The starting design is a nanobody that sits on a largely helical patch of its target, a putative transcriptional repressor from Streptococcus. All structures and binding outcomes here are computed, and none is measured.

Target sequence: MFDHERLKNRRLALNLRPKDIYVILGVTKATYANWESGARVPQEHDIKKLEMIFDVEEDYFIDKTHIVEVFPKLSDTNKRLVETYAHDLYLQQLESER

Starting nanobody: QVQLQESGGGLVQAGGSLRLSCTASGRGFSTYSMGWFRQAPGKDREFVAAISSKGRIADNAGSVKGRFTISRDNAKNTVYLQMNSLKPEDTAVYYCAAWRVRYDSGGGLDLYWGQGTQVTVSS

This is the structural model for those sequences.
């Protein structure tokens, strides 16, 4: 899930104004403000642009801990479904990388 | 301080191809992200494609999907935009840009623009 607080915090830590970012992105001030506030979620291609502008690694602005928080709360049946689906996707990924 | 010089623009028939070049003067080209933007008359400037200092690429998947390819040659201090299957809607002034986020004390952003090169696609 997109982490809008991490976006804002990264910009502030680098002492950048919103304009320093949205001018390069080619988006409106309002569009960028909505991403930082969490009012809107950027598309995948916009997330890639943000990663490139901030010179951060892939998925830097993605909260990967959501699954860690949610998975223990799932029923045993739903845990098994998630584990099976994740395994199947991983095998498909390996097949396409051949 | 970086100065950018674009070339390769011109007039081309729809369906044709052009390759834009942007050569940077100054040191540290390999540490900059490079990008292409375009602006048609009466419209806002539009992001076209960018390539980071580490070679990661971002493009505007909707308007240029699969037709434009950005690349860089650090030995020549040059970034390229290969434009294929050109359409009249691609007619614009194309601008090169270079930027670098400073992560030492103080922060901030270095941003430089080229003068632009005209691309005109006739039907």
């Amino acid at each position: 899930m997109f982490d809008h607080e991490r976006l804002k915090n990264r910009r502030l830590a680098l002492n950048l104004r919103p304009k320093d970012i949205y001018v390069i992105l080619g988006v409106t001030k309002a569009t960028y403000a909505n991403w930082e506030s969490g009012a809107r979620v950027p598309q995948e291609h916009d997330i890639k642009k943000l990663e490139m502008i901030f010179d951060v690694e892939e998925d830097y602005f993605i909260d990967k801990t959501h699954i860690v928080e949610v998975f223990p709360k799932l029923s045993d049946t739903n845990k098994r479904l998630v584990e099976t689906y994740a395994h199947d996707l991983y095998l498909q990924q390996l097949e396409s990388e051949r | 301080q970086v100065q950018l010089q674009e070339s390769g623009g011109g007039l081309v028939q729809a369906g044709g191809s052009l390759r834009l070049s942007c050569t940077a003067s100054g040191r540290g080209f390999s540490t900059y992200s490079m990008g292409w933007f375009r602006q048609a008359p009466g419209k806002d400037r539009e992001f076209v494609a960018a390539i980071s200092s580490k070679g990661r690429i971002a493009d505007n998947a909707g308007s240029v999907k699969g037709r434009f390819t950005i690349s860089r040659d650090n030995a020549k201090n040059t970034v390229y935009l290969q434009m294929n299957s050109l359409k009249p809607e691609d007619t614009a002034v194309y601008y090169c840009a270079a930027w670098r986020v400073r992560y030492d004390s103080g922060g901030g952003l270095d941003l430089y623009w080229g003068q632009g090169t005209q691309v005109t696609v006739s039907s």

In the binder's CDR2, Arg56 forms a salt bridge with target Glu51, while Ala50 and Ala58 rest on target Met52 and Lys49. In CDR3, Trp99 covers target Ile24, Met52 and Ile53, and the loop's backbone hydrogen-bonds to target Leu14 and Asn15. Framework residues Phe37 and Phe47 lean on target Ile24 and Lys49. This design is the first reference, and a mutant that improves on the reference replaces it.

The first mutant, Ala58Lys, changes the alanine against target Lys49. The prediction is a far worse binder. It has no reliable pose, possibly because a long, positive side chain is repelled by the target's lysine.

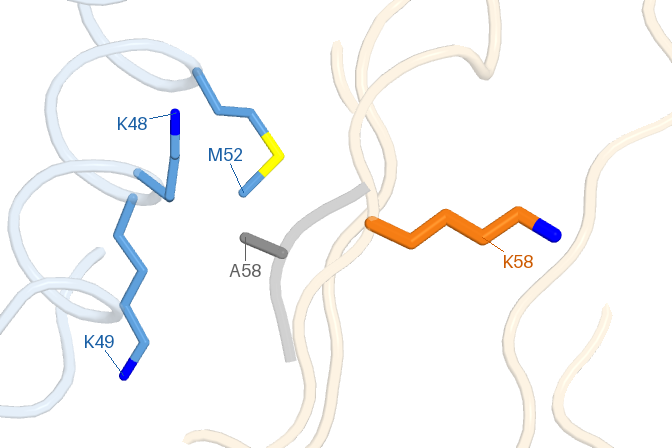
Ala58Lys with target Lys48, Lys49 and Met52; the old side chain is gray, the new one orange and the target's residues blue. Dashes in these pictures mark polar contacts in a single prediction; the description keeps to bonds found in a majority of the models.

Arg56Asn replaces the arginine that bonds to target Glu51 and the Val56 backbone, and Arg102Val changes a CDR3 residue grazing target Leu14. This mutant's predicted binding is far weaker than the reference's. No clear pose emerges, and the lost salt bridge is a plausible but unisolated cause.

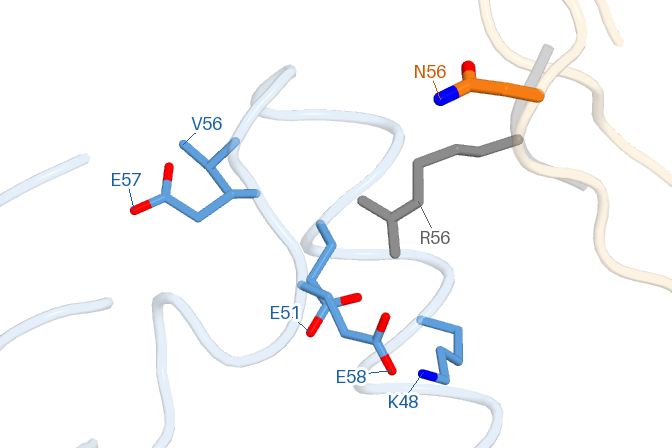
Arg56Asn, laid onto the earlier design's pose, with target Lys48, Glu51, Val56, Glu57 and Glu58.

Trp99Tyr alters the ring over target Ile24, Met52 and Ile53, and Gly107Gln a glycine skimming target Leu14 and Asn15. The pair sharply weakens predicted affinity. Placement is uncertain; tyrosine may cover the hydrophobic patch less fully, or glutamine may strain the loop.

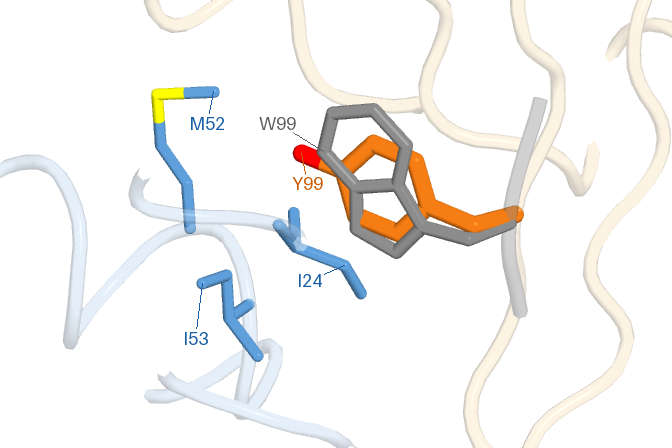
Trp99Tyr with target Ile24, Met52 and Ile53.

Ala50Val and Leu109Tyr enlarge side chains that touch target Met52 and Ile24, respectively. In short, binding is likely worse. The model finds no dependable pose, so crowding at either site is only a guess.

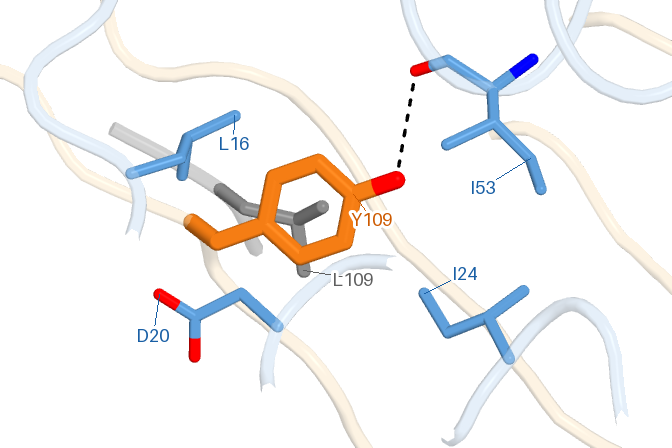
Leu109Tyr with target Leu16, Asp20, Ile24 and Ile53.

Asp59Glu lengthens a CDR2 residue brushing target His45 and Lys49, while Gly108Trp replaces a glycine bonded backbone to backbone with target Leu14. The model gives a worse binder. Its pose is unresolved, perhaps because a bulky ring hinders the close approach of the backbones, though either edit could contribute.

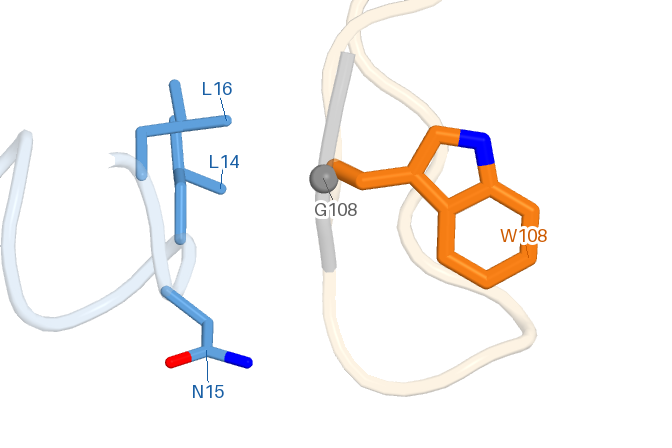
Gly108Trp with target Leu14, Asn15 and Leu16.

Gly106Ser adds a small side chain where the CDR3 backbone hydrogen-bonds to target Asn15. Computed binding is on par with the reference's, and the edit is not kept. The bond persists, presumably because it needs only the main chain.

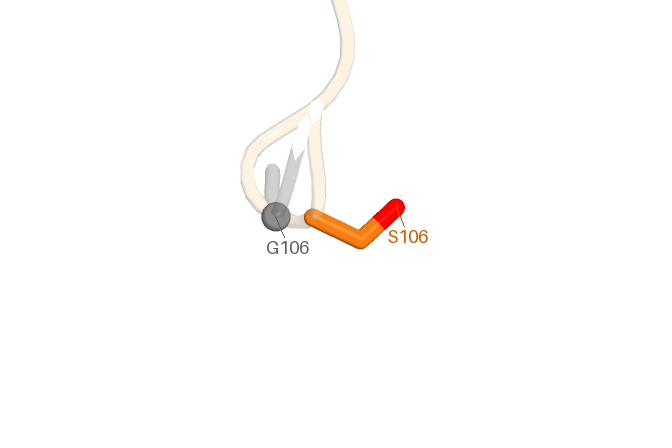
Gly106Ser, with no target residue near enough to draw.

Ser53Glu changes a CDR2 serine in marginal contact with target Asp55. It improves predicted affinity and joins the reference. Glu53 lies near the like-charged target Asp55, which does not explain a gain. The benefit may be indirect, since binder Asn60 now hydrogen-bonds to target Lys49 and binder Leu109 reaches target Asp20.

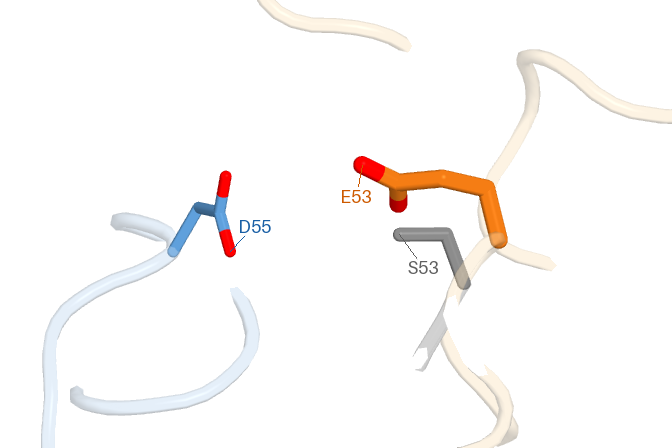
Ser53Glu with target Asp55.

Gly108Glu puts an acid in place of the glycine paired with the backbone of target Leu14. The short version is likely much worse binding. No trustworthy pose remains. As with tryptophan, a large side chain may not fit where the main chains meet.

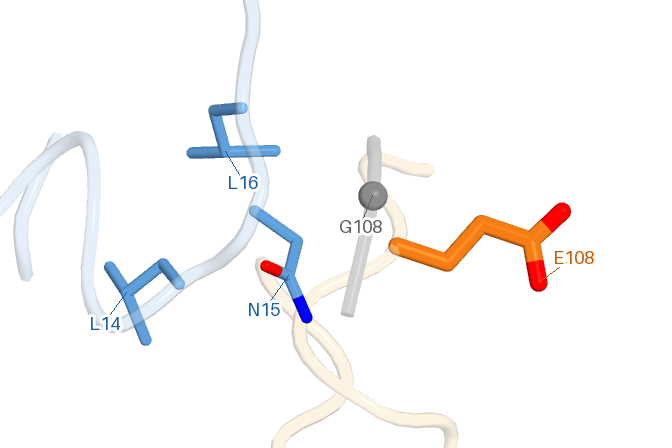
Gly108Glu with target Leu14, Asn15 and Leu16.

Lys54Asn replaces a CDR2 lysine salt-bridged to target Asp55, and Leu109Phe a leucine lying against target Asp20 and Ile24. Together they make a worse predicted binder. Asn54 holds no lasting contact, while Phe109 spreads over target Leu16, Ile21, Ile24 and Ile53. Among other shifts, binder Tyr103 bonds to target Asp55 and binder Trp99 leaves target Ile24. The new contacts apparently fail to repay the lost ones.

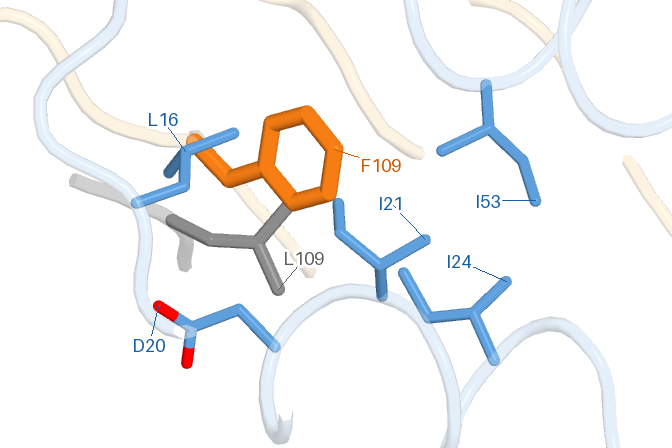
Leu109Phe with target Leu16, Asp20, Ile21, Ile24 and Ile53.

Val101Pro changes the CDR3 valine resting on target Leu14 and Leu16. Modelled binding is far weaker than that of the reference. Proline meets target Leu14 and Asp55, and some packing appears elsewhere, but binder Lys54 loses its salt bridge and binder Ala58 and Asn60 let go of target Lys49. The rigid ring may shift the nanobody without enough compensation.

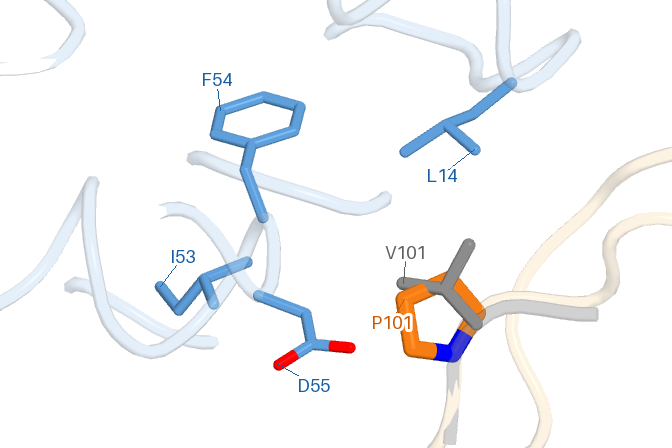
Val101Pro, with the old binder laid onto the new pose, beside target Leu14, Ile53, Phe54 and Asp55.

The next mutant combines Val101Pro, at that same valine, with Ser33Val, at a CDR1 serine lacking any stable target contact. The prediction is a better binder, and both edits enter the reference. Val33 sits against target Asp55, and Pro101 against target Leu14, Phe54 and Asp55. The same three contacts are lost, but binder Trp99 bonds to the backbone of target Met52 and binder Arg56 reaches target Glu58. Only Ser33Val separates this mutant from the previous one, so valine seems to supply packing that the proline arrangement needs. Its effect without proline is untested.

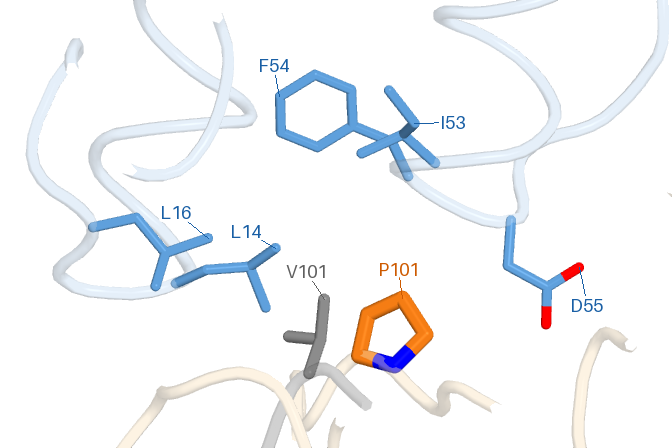
Val101Pro with target Leu14, Leu16, Ile53, Phe54 and Asp55.

Arg56Asp reverses the charge of the residue engaging target Glu51, Met52, Val56 and Glu58, while Leu109Ile reshapes the side chain on target Leu16. These edits greatly weaken computed affinity. There is no convincing pose, and an aspartate would plausibly be repelled by the target's glutamates.

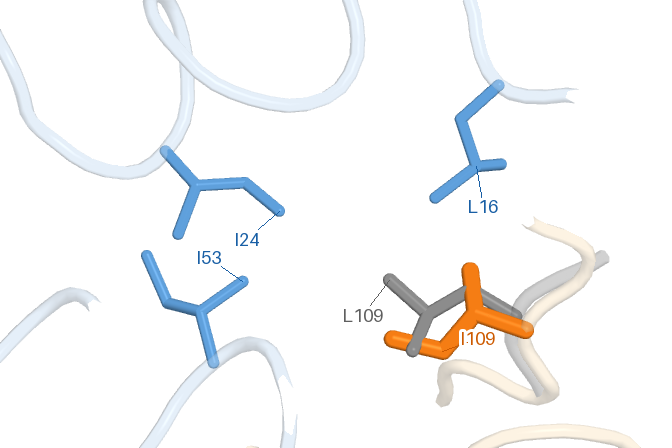
Leu109Ile, laid onto the earlier design's pose, with target Leu16, Ile24 and Ile53.

Ser52Leu enlarges a CDR2 serine lightly touching target Met52 and Asp55, and Leu109Val shortens the leucine on target Leu16. In brief, much worse binding is expected. The binder cannot be placed with confidence; leucine may crowd the interface, or valine may fall short of its partner.

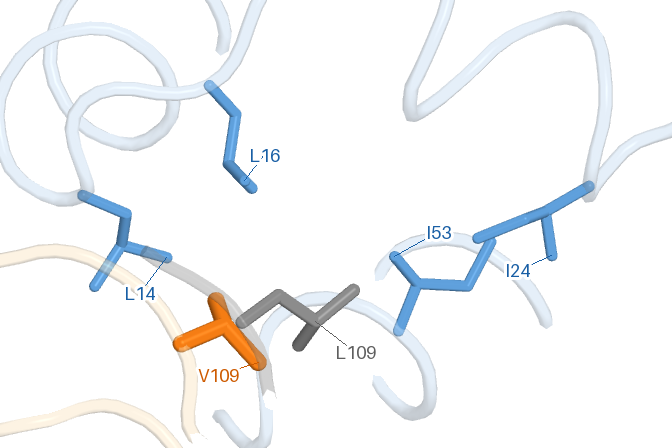
Leu109Val with target Leu14, Leu16, Ile24 and Ile53.

Leu109Ile now comes alone, again at the contact with target Leu16. No real change in binding is predicted, and the reference stands. Isoleucine keeps that contact, and binder Asn60 regains its bond to target Lys49. This points to Arg56Asp as the damaging edit in the earlier pair.

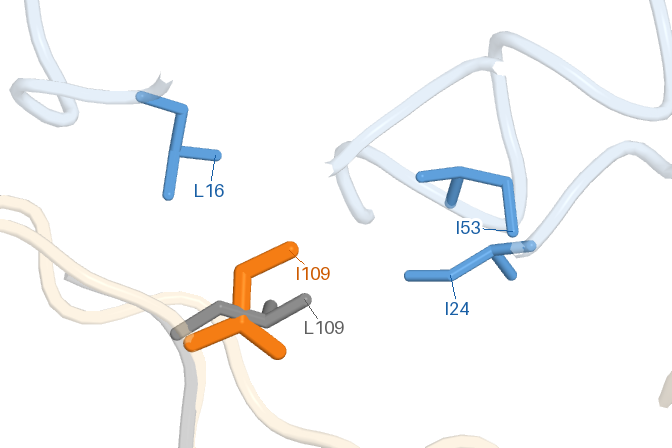
Leu109Ile with target Leu16, Ile24 and Ile53.

Ser52Arg replaces the serine at the edge of target Met52 and Asp55, and Gly107Tyr the glycine just reaching target Ala13 and Leu14. Predicted binding falls far below the reference's. With no settled pose the cause is unclear, but either position may lack room for bulk.

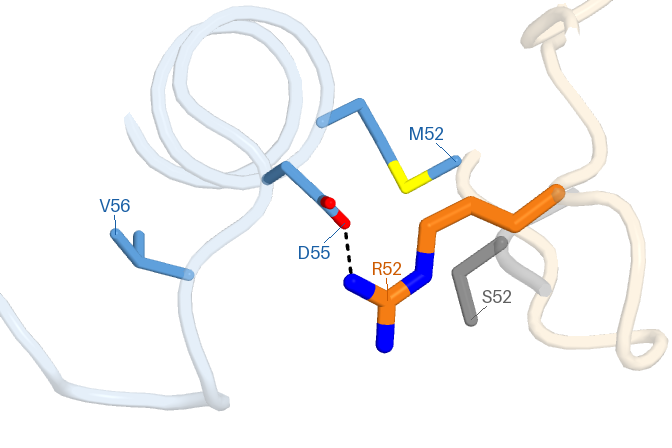
Ser52Arg with target Met52, Asp55 and Val56.

Ala58Val enlarges the alanine now lying on target Lys48 and Met52, and Gly108Ser replaces the glycine bonded to the backbone of target Leu14. The pair improves modelled affinity and is carried forward. Val58 keeps both partners, whereas Ser108 only grazes target Ala13 and Leu14. Binder Tyr103 gains contact with target Ala13 and the binder's Gly107 backbone bonds to target Asn15, while binder Arg56 releases target Met52 and Val56. Valine may fill its space better, or serine may reseat the loop; neither is tested alone.

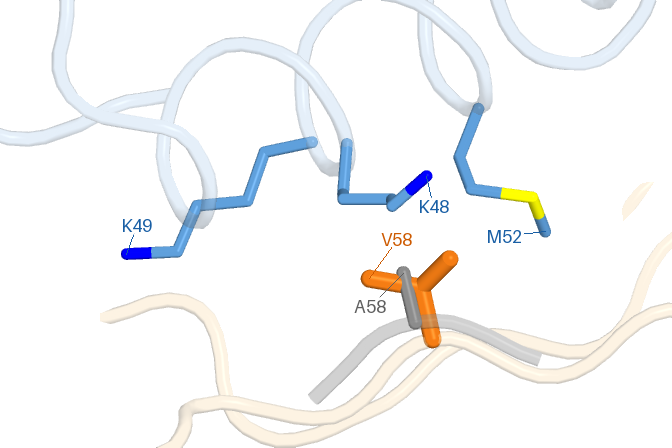
Ala58Val with target Lys48, Lys49 and Met52.

This last mutant is the best overall. It carries Ser33Val, Ser53Glu, Ala58Val, Val101Pro and Gly108Ser, and is predicted to bind far better than the start, with a confidently modelled interface.

Final nanobody: QVQLQESGGGLVQAGGSLRLSCTASGRGFSTYVMGWFRQAPGKDREFVAAISEKGRIVDNAGSVKGRFTISRDNAKNTVYLQMNSLKPEDTAVYYCAAWRPRYDSGGSLDLYWGQGTQVTVSS

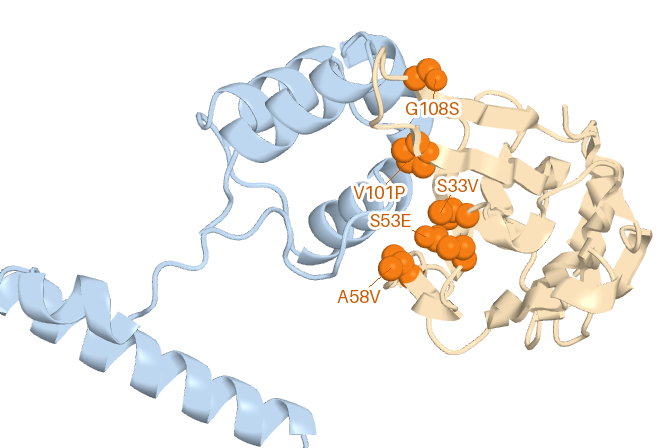
The final complex, with the target pale blue, the binder pale orange and side chains that differ from the start as orange spheres.

The predictions favor a binder that surrounds target Met52 with compact side chains at 50, 52 and 58, lays Trp99 over target Met52 and Ile53, and offers Arg56 to target Glu51. Framework Phe37 and Phe47 support this core, while Tyr103 and the backbone at 106 and 107 hold the region around target Leu14 and Asn15. Leucine or isoleucine at 109 suits target Leu16. Pro101 is favored only alongside Val33, and Glu53 helps for reasons its own contact leaves unexplained.

The predictions disfavor lysine at 58, an acid at 56 and large side chains at 108. On the weaker evidence of paired edits, they also discourage bulk at 50, 52 or 107, a smaller ring at 99 and aromatic residues at 109.